Side-chain edits to a nanobody modelled against a PaaI family thioesterase

The target was a PaaI family thioesterase from Bacillota: MQWHVRRCERGWKLVSARFCACVRKGEKSLNEFEQRVEHFIALRTRAADTINAMVEMELVSADEESCTMTLRFPLRHWEMNPVGRTHGGILCTLLDMAMGGIAYACSDADFTPTIQMSVNFVKGSETGEDLYVKAVCDHCGSRMLMTRAVARLKPGDVVATAVGSYANNKKKAES

The starting binder was a nanobody of 113 residues: EVQLVESGGGVVQPGGSLRLSCVASRIISKYSVRAWYRQTPGNQRDWLATIVYSGLTLYADSVKGRFTVSRDNAKNTVYLQMNSLRPEDTALYYCRDDTRVYWGQGTLVTVSS

Modelled complex:
């Protein structure tokens, strides 16, 4: 595992040329999973005005042992359908972001494009509510990553459930 | 809501340096993200650099080695140090964070041609 992490300037970075994470002197080092989680939340900034950048999102927690990530999505008016409920496509987007994110964080992939998703829409949600999406990567294969997620307003208040599979894709290696 | 104010722009000669600042009204979480962009008239905003509160940095290939993003968490401020400036760097510079809000006024950098 450590052969993929190397020191840069005043810290250490992933061995892959696509990842350079430097931790300033005096801060605790991040393990590889934590670095990938941070990279996931940072990558959406690379293209302003994309749906991933327009969606408000906060990382609540991420746990390597259980391969689990929880994201909070404050729901805004532009995300609603004409009757004032969260658009089904927006729910799919939020679920896809969370499942793709944990798939990325728990793997060695450079990117994790969606192969398929299946979503159950359980109840509506609306502007001003906080949607919590908990995603789990159940299988981290060399080619495919199998995930599931649940979207809730609060414990026991399910809005949607999903399963999805993601490709474990790599760009040409540079070491 | 988080409000961001860019500052530090100005006029410099080619080869010169400037330091831009992005001051936030508050920090939301240790996973918060700040990013720098620039825009010329008639073009899309180009991403330049990103810093996560914890210290992770990412750079666009066009500015690697010349621009450095850094943070001062006590002041809720992110900096963009721009060195070896070229006329092509003339643009309006913006910062954003992960709590999607608006684009601010930006700060103008002019590199004399």
């Amino acid at each position: 595992m450590q052969w993929h992490v190397r020191r840069c300037e005043r810290g250490w970075k992933l061995v892959s040329a696509r990842f350079c994470a430097c931790v300033r002197k005096g801060e605790k080092s991040l393990n590889e999973f934590e670095q990938r989680v941070e990279h996931f939340i940072a990558l959406r900034t690379r293209a302003a005005d994309t749906i991933n950048a327009m969606v408000e999102m906060e990382l609540v927690s991420a746990d390597e042992e259980s391969c689990t990530m929880t994201l909070r999505f404050p729901l805004r008016h532009w995300e609603m359908n004409p009757v004032g409920r969260t658009h089904g496509g927006i729910l799919c987007t939020l679920l896809d972001m969370a499942m793709g994110g944990i798939a990325y964080a728990c793997s060695d992939a450079d990117f994790t494009p969606t192969i398929q998703m299946s979503v159950n829409f359980v109840k509506g949600s609306e502007t001003g509510e906080d949607l919590y999406v908990k995603a789990v990567c159940d299988h981290c294969g060399s080619r495919m990553l199998m995930t599931r997620a649940v979207a809730r307003l609060k414990p026991g208040d399910v809005v949607a459930t999903a399963v999805g599979s993601y490709a474990n894709n790599k760009k040409k290696a540079e070491s | 809501e988080v409000q961001l104010v860019e500052s530090g722009g100005g006029v410099v000669q080619p080869g010169g340096s400037l330091r831009l600042s992005c001051v936030a009204s508050r920090i939301i979480s240790k996973y918060s993200v700040r990013a720098w962009y620039r825009q010329t008239p008639g073009n899309q905003r180009d991403w330049l650099a990103t810093i996560v509160y914890s210290g992770l940095t990412l750079y666009a290939d066009s500015v690697k080695g010349r621009f450095t993003v850094s943070r001062d968490n006590a002041k809720n401020t992110v900096y963009l140090q721009m060195n070896s400036l070229r006329p092509e760097d003339t643009a309006l510079y913006y910062c954003r964070d992960d709590t999607r809000v608006y684009w601010g006024q930006g700060t103008l950098v002019t590199v004399s041609s």

The site centred on a target helix running from about Glu34 to Arg46, with the following loop and a strand around Glu58 and Leu59. The binder's CDR1 and CDR2 lay against the helix, while its framework residues Tyr37, Trp47 and Trp103 met the target near the helix end, at Thr45, Arg46 and Ala48. Numbering is sequential along each chain and follows no antibody scheme, and every edit is to the binder. Nothing here was made or measured; all structures and binding effects are predictions.

(1) The first candidate was Thr50Met/Leu56Arg/Arg100Phe. In CDR2, Thr50 had packed against target Ala42 and Thr45, hydrogen-bonding to the latter, and Leu56 against target Glu38 and His39; Arg100, in CDR3, grazed target Glu56. The modelled interface deteriorated sharply from the starting design, and no reliable pose emerged. Methionine lacks threonine's hydroxyl, a plausible cost, although the three edits could not be separated.

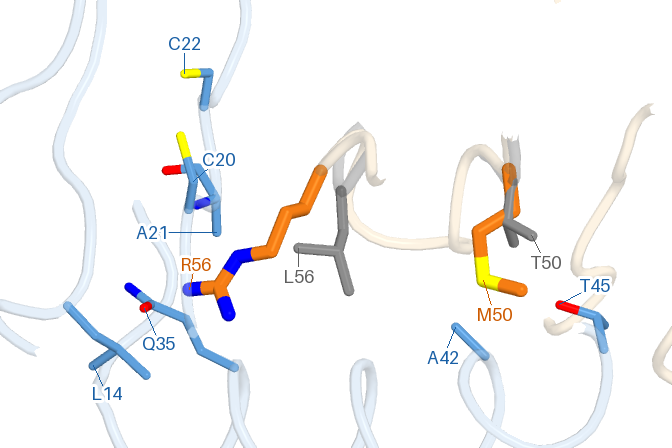
Thr50Met/Leu56Arg overlaid on the earlier pose near target Gln35, Ala42 and Thr45, with old side chains gray, new ones orange and target residues blue. Dashes in these pictures mark polar contacts in a single prediction; the text follows the consensus of the predictions, so the two can differ.

(2) Val33Met altered a CDR1 residue resting on target Ile41. It was predicted to diminish binding, and the starting design remained the running best. The complex could not be placed with confidence; perhaps a long, flexible side chain suited this helix face less well than compact valine.

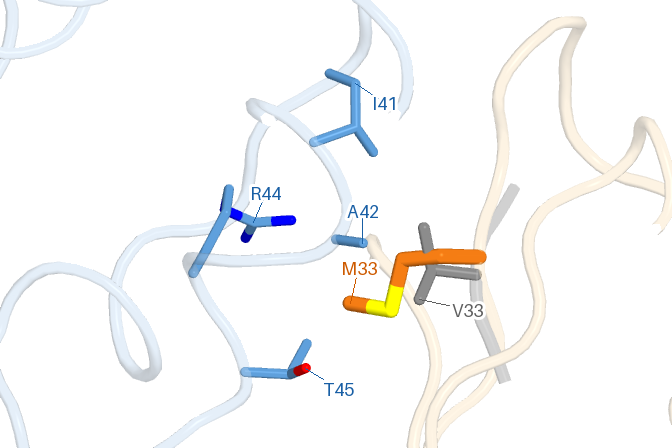
Val33Met beside target Ile41, Ala42, Arg44 and Thr45.

(3) Ser54Pro/Leu56Asp/Thr57Asp fell wholly within CDR2. Ser54 had hydrogen-bonded to target Glu38, Leu56 had lain against target Glu38 and His39, and Thr57 had no lasting partner. Predicted binding dropped steeply, leaving no dependable pose. Proline may have distorted the loop, or the added carboxylates may have been repelled by the target's glutamates.

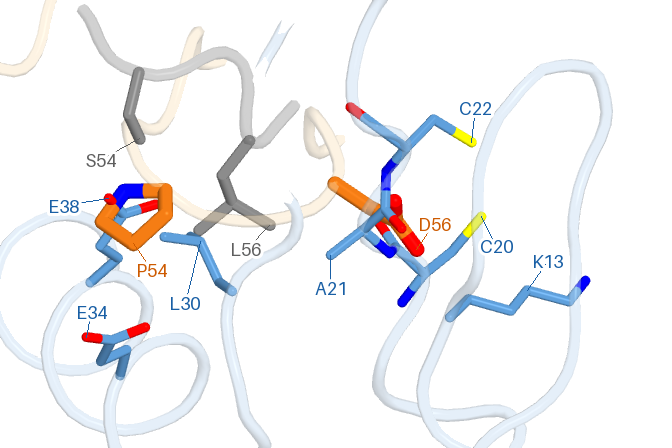
Ser54Pro/Leu56Asp overlaid on the earlier pose near target Leu30, Glu34 and Glu38.

(4) Leu56Lys replaced only the leucine lying on target Glu38 and His39. The modelled interface improved greatly, making this the running best. Lys56 packed against target Glu27. Binder Ser29 gained a hydrogen bond to target Glu58, Tyr53 met target Glu38, and Ser54 paired backbone to backbone with target Lys28, while Tyr31 left target Ile41. The benefit may have come from this wider resettling of the loops more than from the charge itself.

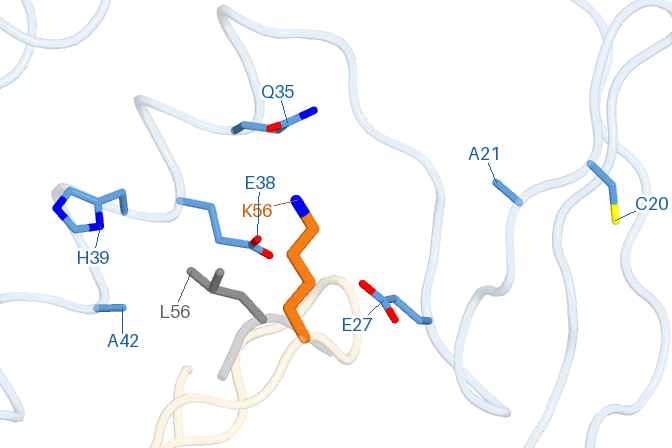
Leu56Lys with target Glu27, Gln35, Glu38 and His39.

(5) Ser54Asn changed a serine that now touched target Leu30, bonded to the target Lys28 backbone, and engaged target Glu38 through both backbone and side chain. A large loss of binding was predicted, with no trustworthy pose. In this arrangement of the loop, an amide probably could not reproduce the hydroxyl's bonding geometry.

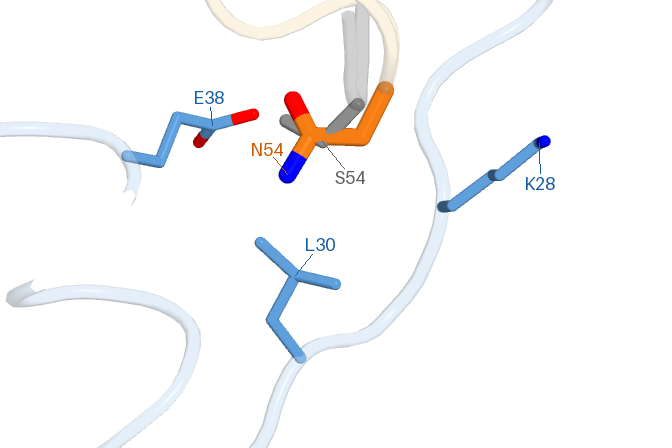
Ser54Asn overlaid on the earlier pose near target Lys28, Leu30 and Glu38.

(6) Val101Leu lengthened a CDR3 side chain seated on target Met54 and Glu56. The modelled interface deteriorated severely and no longer had a confident pose. Both residues are nonpolar, so valine's branching close to the backbone may have mattered, but the contacts did not settle the cause.

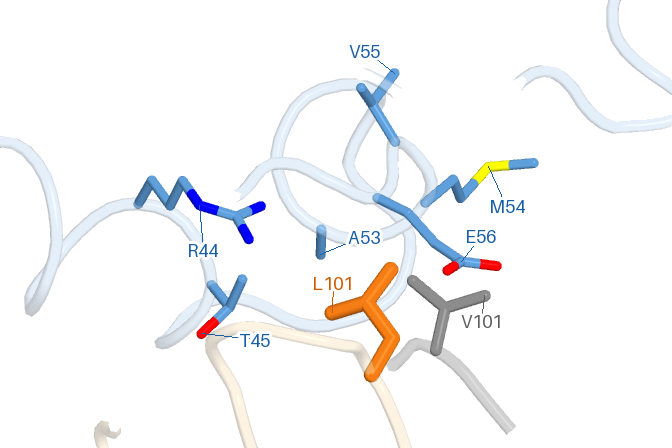
Val101Leu beside target Ala53, Met54, Val55 and Glu56.

(7) Asp98Ala changed a CDR3 residue that had met target Arg44 through a salt bridge and a backbone hydrogen bond. The edit was predicted to boost binding and joined Lys56 in the running best. Ala98 kept only the backbone bond. Binder Gln44 gained a hydrogen bond to target Asp49, and Arg96 lost one to the target Ala53 backbone. These exchanges did not clearly explain the gain, though a salt bridge can fail to repay the cost of stripping water from its charges.

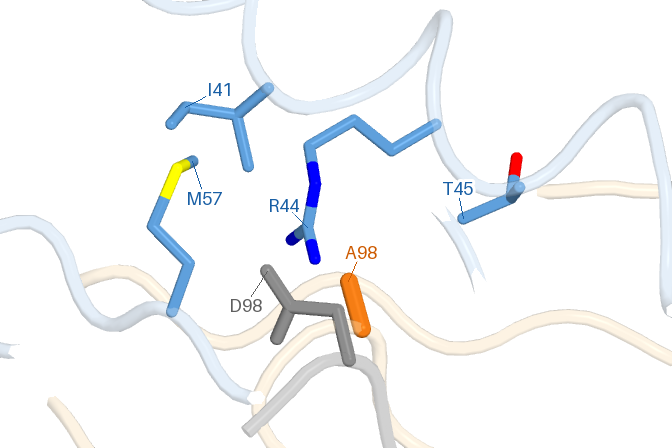
Asp98Ala with target Ile41, Arg44, Thr45 and Met57.

(8) Ile28Leu/Ser54Gly/Arg96Gly spanned all three CDRs. Ile28 had brushed target Glu58, Ser54 had engaged target Leu30 and Glu38, and Arg96 had lightly touched target Ala47, Ala48 and Ala53. Computed binding fell heavily. Leu28 remained marginal, Gly54 hardly reached target Glu38, and Gly96 had no steady partner. The pose shifted, giving binder Lys30 a salt bridge with target Glu34 but costing Tyr37, Tyr53 and Val101 some packing. The glycines may have loosened their loops.

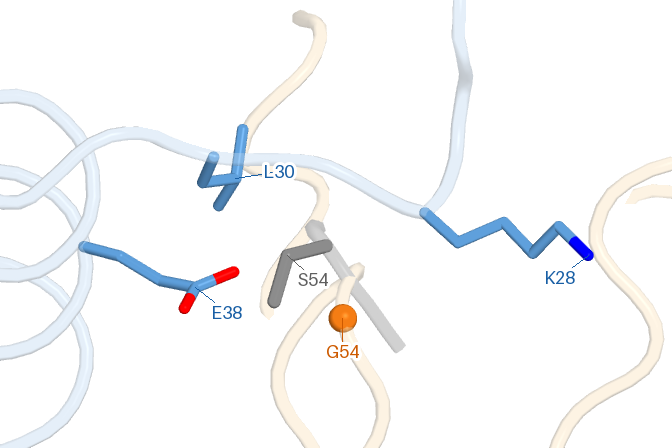
Ser54Gly beside target Lys28, Leu30 and Glu38.

(9) Lys56Leu restored the original residue where lysine by now only skimmed target Glu38. The modelled interface deteriorated, so lysine stayed. Leu56 found no stable contact, and binder Ser54 lost its backbone bond to target Glu38, suggesting that position 56 acted partly by positioning its neighbours.

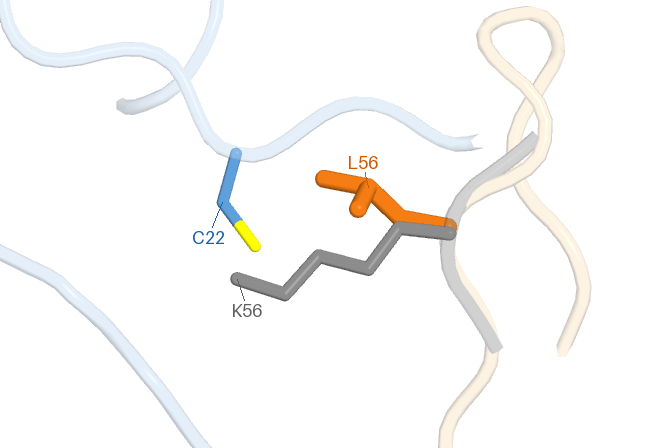
Lys56Leu near target Cys22, with the old binder overlaid on the new pose.

(10) In Tyr53Thr/Ser54Asp/Arg100Lys, the outgoing Tyr53 had packed on target Glu38 and bonded to its backbone, Ser54 had engaged target Leu30 and Glu38, and Arg100 had grazed target Glu56. This combination was predicted to diminish binding. In a shifted pose, Thr53 took over the serine's contacts, Asp54 had none that persisted, and Lys100 and Lys30 formed salt bridges with target Glu58 and Glu34, respectively. These apparently did not offset the losses, which included binder Tyr37 on target Ala48 and Gln44 on target Asp49.

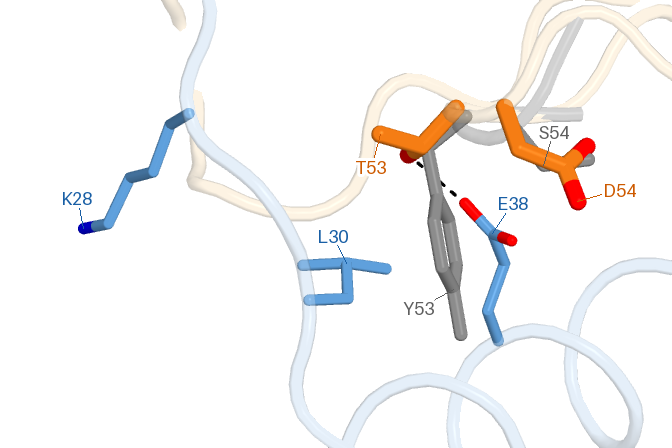
Tyr53Thr/Ser54Asp near target Lys28, Leu30 and Glu38, with the old binder overlaid on the new pose.

(11) Ala98Gly/Thr99Gln/Val101Lys rewrote CDR3, where Ala98 had bonded through its backbone to target Arg44, Thr99 had rested on target Glu58, and Val101 on target Met54 and Glu56. The modelled interface deteriorated drastically, and its pose became uncertain. Greater flexibility or long polar side chains at compact packing positions could have been responsible.

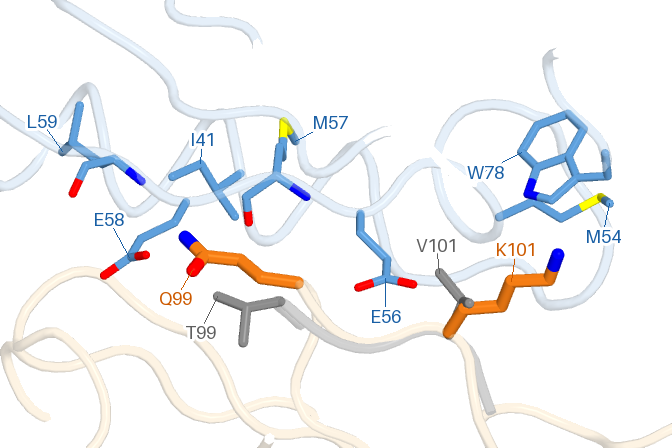
Thr99Gln/Val101Lys with target Met54, Glu56, Met57 and Glu58.

(12) Ser29Phe replaced a CDR1 serine hydrogen-bonded to target Glu58. Predicted binding declined. Phe29 made no sustained contact, while binder Gln44 lost its bond to target Asp49 and Tyr53 its packing on target Glu38. A hydroxyl seemed the better partner for the carboxylate.

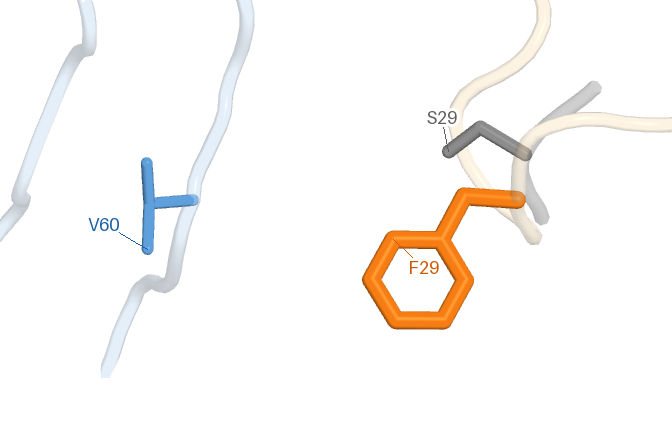
Ser29Phe near target Val60, with the old binder overlaid on the new pose.

(13) Tyr53His/Leu58Gly/Val101Leu altered the tyrosine on target Glu38, a CDR2 leucine just reaching target Ala42, and the valine on target Met54 and Glu56. Together the edits were predicted to diminish binding greatly. His53 retained only a backbone bond to target Glu38, Gly58 had no stable contact, and binder Gln44 released target Asp49. Leu101 kept valine's partners, so it could fit, although its earlier showing alone made it a suspect alongside the reduced CDR2 packing.

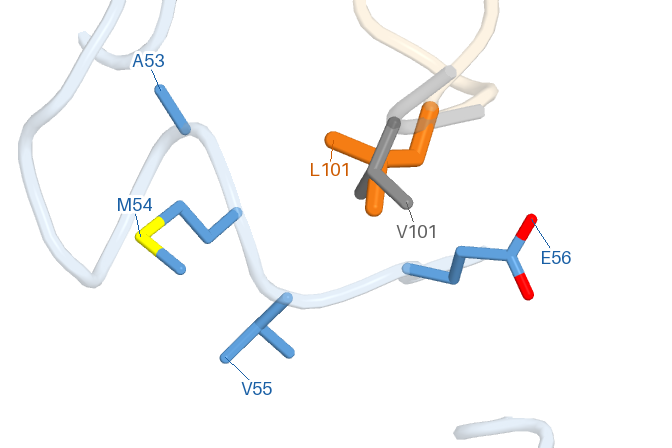
Val101Leu among target Ala53, Met54, Val55 and Glu56.

(14) Val52Ala/Ser54Leu/Lys56Leu changed three CDR2 residues around target Glu38: Val52 had packed on it, Ser54 had bonded to it while touching target Leu30, and Lys56 had skimmed it. The modelled interface improved, and all three edits entered the running best. Ala52 still met target Glu38, Leu54 packed on target Glu34 and Glu38, and Leu56 on target Glu38 and His39. The backbones of Leu54, Gly55 and Leu56 all bonded to that same Glu38, and binder Leu58 settled onto target Ala42. Since Lys56Leu alone had been unfavourable, the gain probably reflected the loop refitting as a unit.

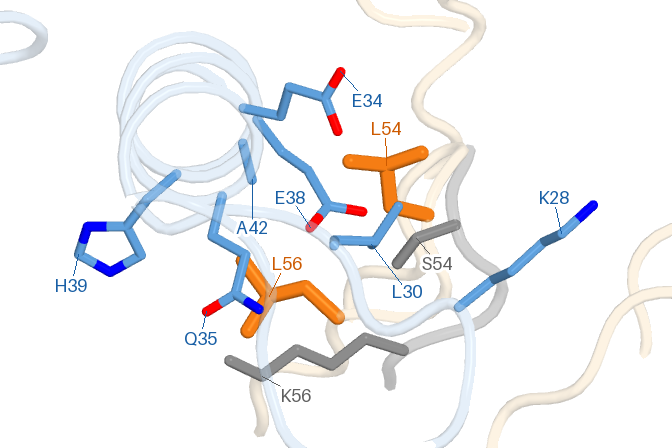
Ser54Leu/Lys56Leu with target Glu34, Gln35, Glu38 and His39.

(15) Tyr31Asn/Leu54Ile/Leu58Ile replaced residues packed, respectively, on target Leu59, on target Glu34 and Glu38, and on target Ala42. A steep fall in binding was predicted. Asn31 lost contact and Ile54 only brushed target Lys28 and Glu38, though Ile58 reached target Ala42 and Arg46. Binder Tyr53, Gly55 and Leu56 lost their hydrogen bonds with target Glu38. Isoleucine's branching may have disturbed the loop, and the missing aromatic ring may have added to the cost.

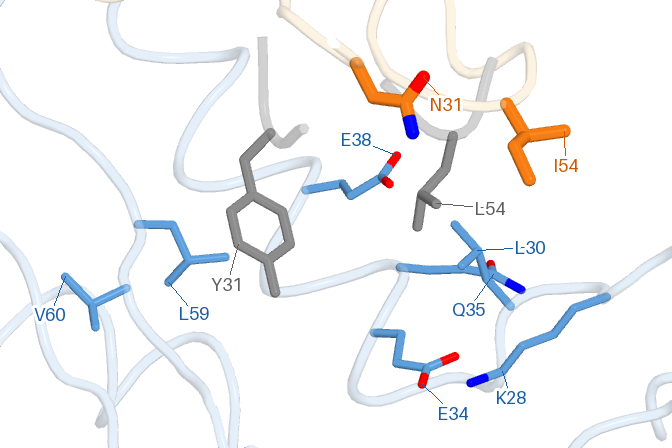
Tyr31Asn/Leu54Ile with target Lys28, Glu34, Glu38 and Leu59.

(16) Ala52Tyr enlarged the CDR2 residue tucked against target Glu38. The modelled interface deteriorated markedly, and no credible pose remained. A space that had accepted valine and alanine was probably too tight for an aromatic ring.

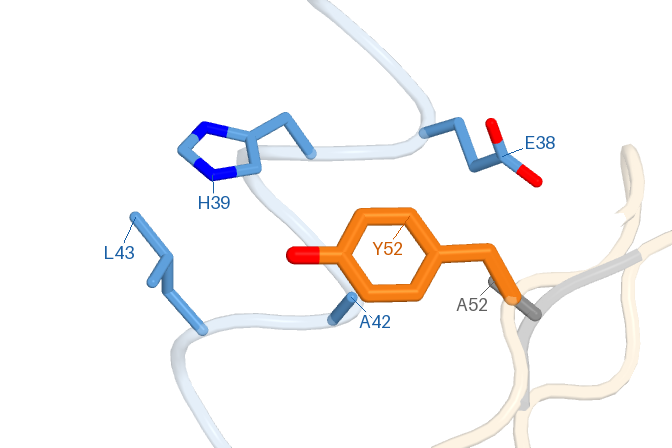
Ala52Tyr overlaid on the earlier pose near target Glu38, His39, Ala42 and Leu43.

The best design overall was candidate 14, which carried Val52Ala/Ser54Leu/Asp98Ala, with position 56 back at leucine. Its modelled interface was confident and far better than that of the start.

Its sequence was: EVQLVESGGGVVQPGGSLRLSCVASRIISKYSVRAWYRQTPGNQRDWLATIAYLGLTLYADSVKGRFTVSRDNAKNTVYLQMNSLRPEDTALYYCRDATRVYWGQGTLVTVSS

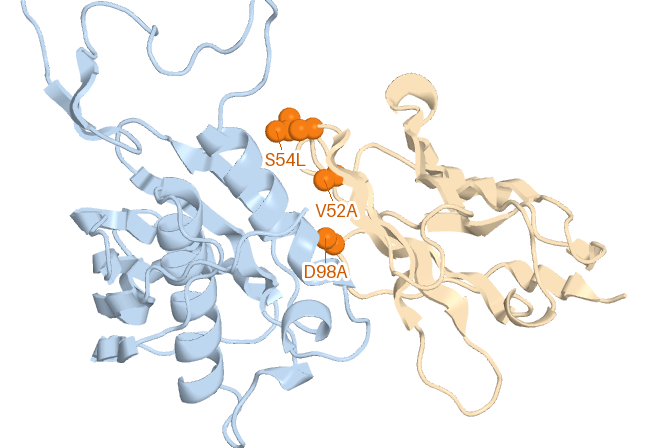
The final complex, with the target pale blue, the binder pale orange and side chains differing from the start as orange spheres.

Above all, the predictions favoured a CDR2 shaped around target Glu38, with a small residue at binder position 52, tyrosine at 53, and leucines at 54 and 56 flanking Gly55, so that the backbone supplied hydrogen bonds and the side chains supplied packing. These choices were interdependent: with Val52 and Ser54 in place, lysine was preferred at 56. Along the helix, binder Val33, Ala35, Thr50 and Leu58 covered target Ile41, Ala42 and Thr45, while the unedited framework aromatics Tyr37, Trp47 and Trp103 held its end. Beyond it, the best model used binder Ser29 as a hydroxyl partner for target Glu58, Tyr31 on target Leu59, and compact Val101 on target Met54 and Glu56. Alanine was preferred to aspartate at binder position 98.

The predictions argued against larger side chains at binder positions 29, 33, 52 and 101, and against asparagine at 54. Candidates introducing glycine, proline or aspartate into the loops also fared poorly, though always alongside other edits. New salt bridges were no assurance of better predicted binding; close fit and well-placed backbone hydrogen bonds appeared to count for more.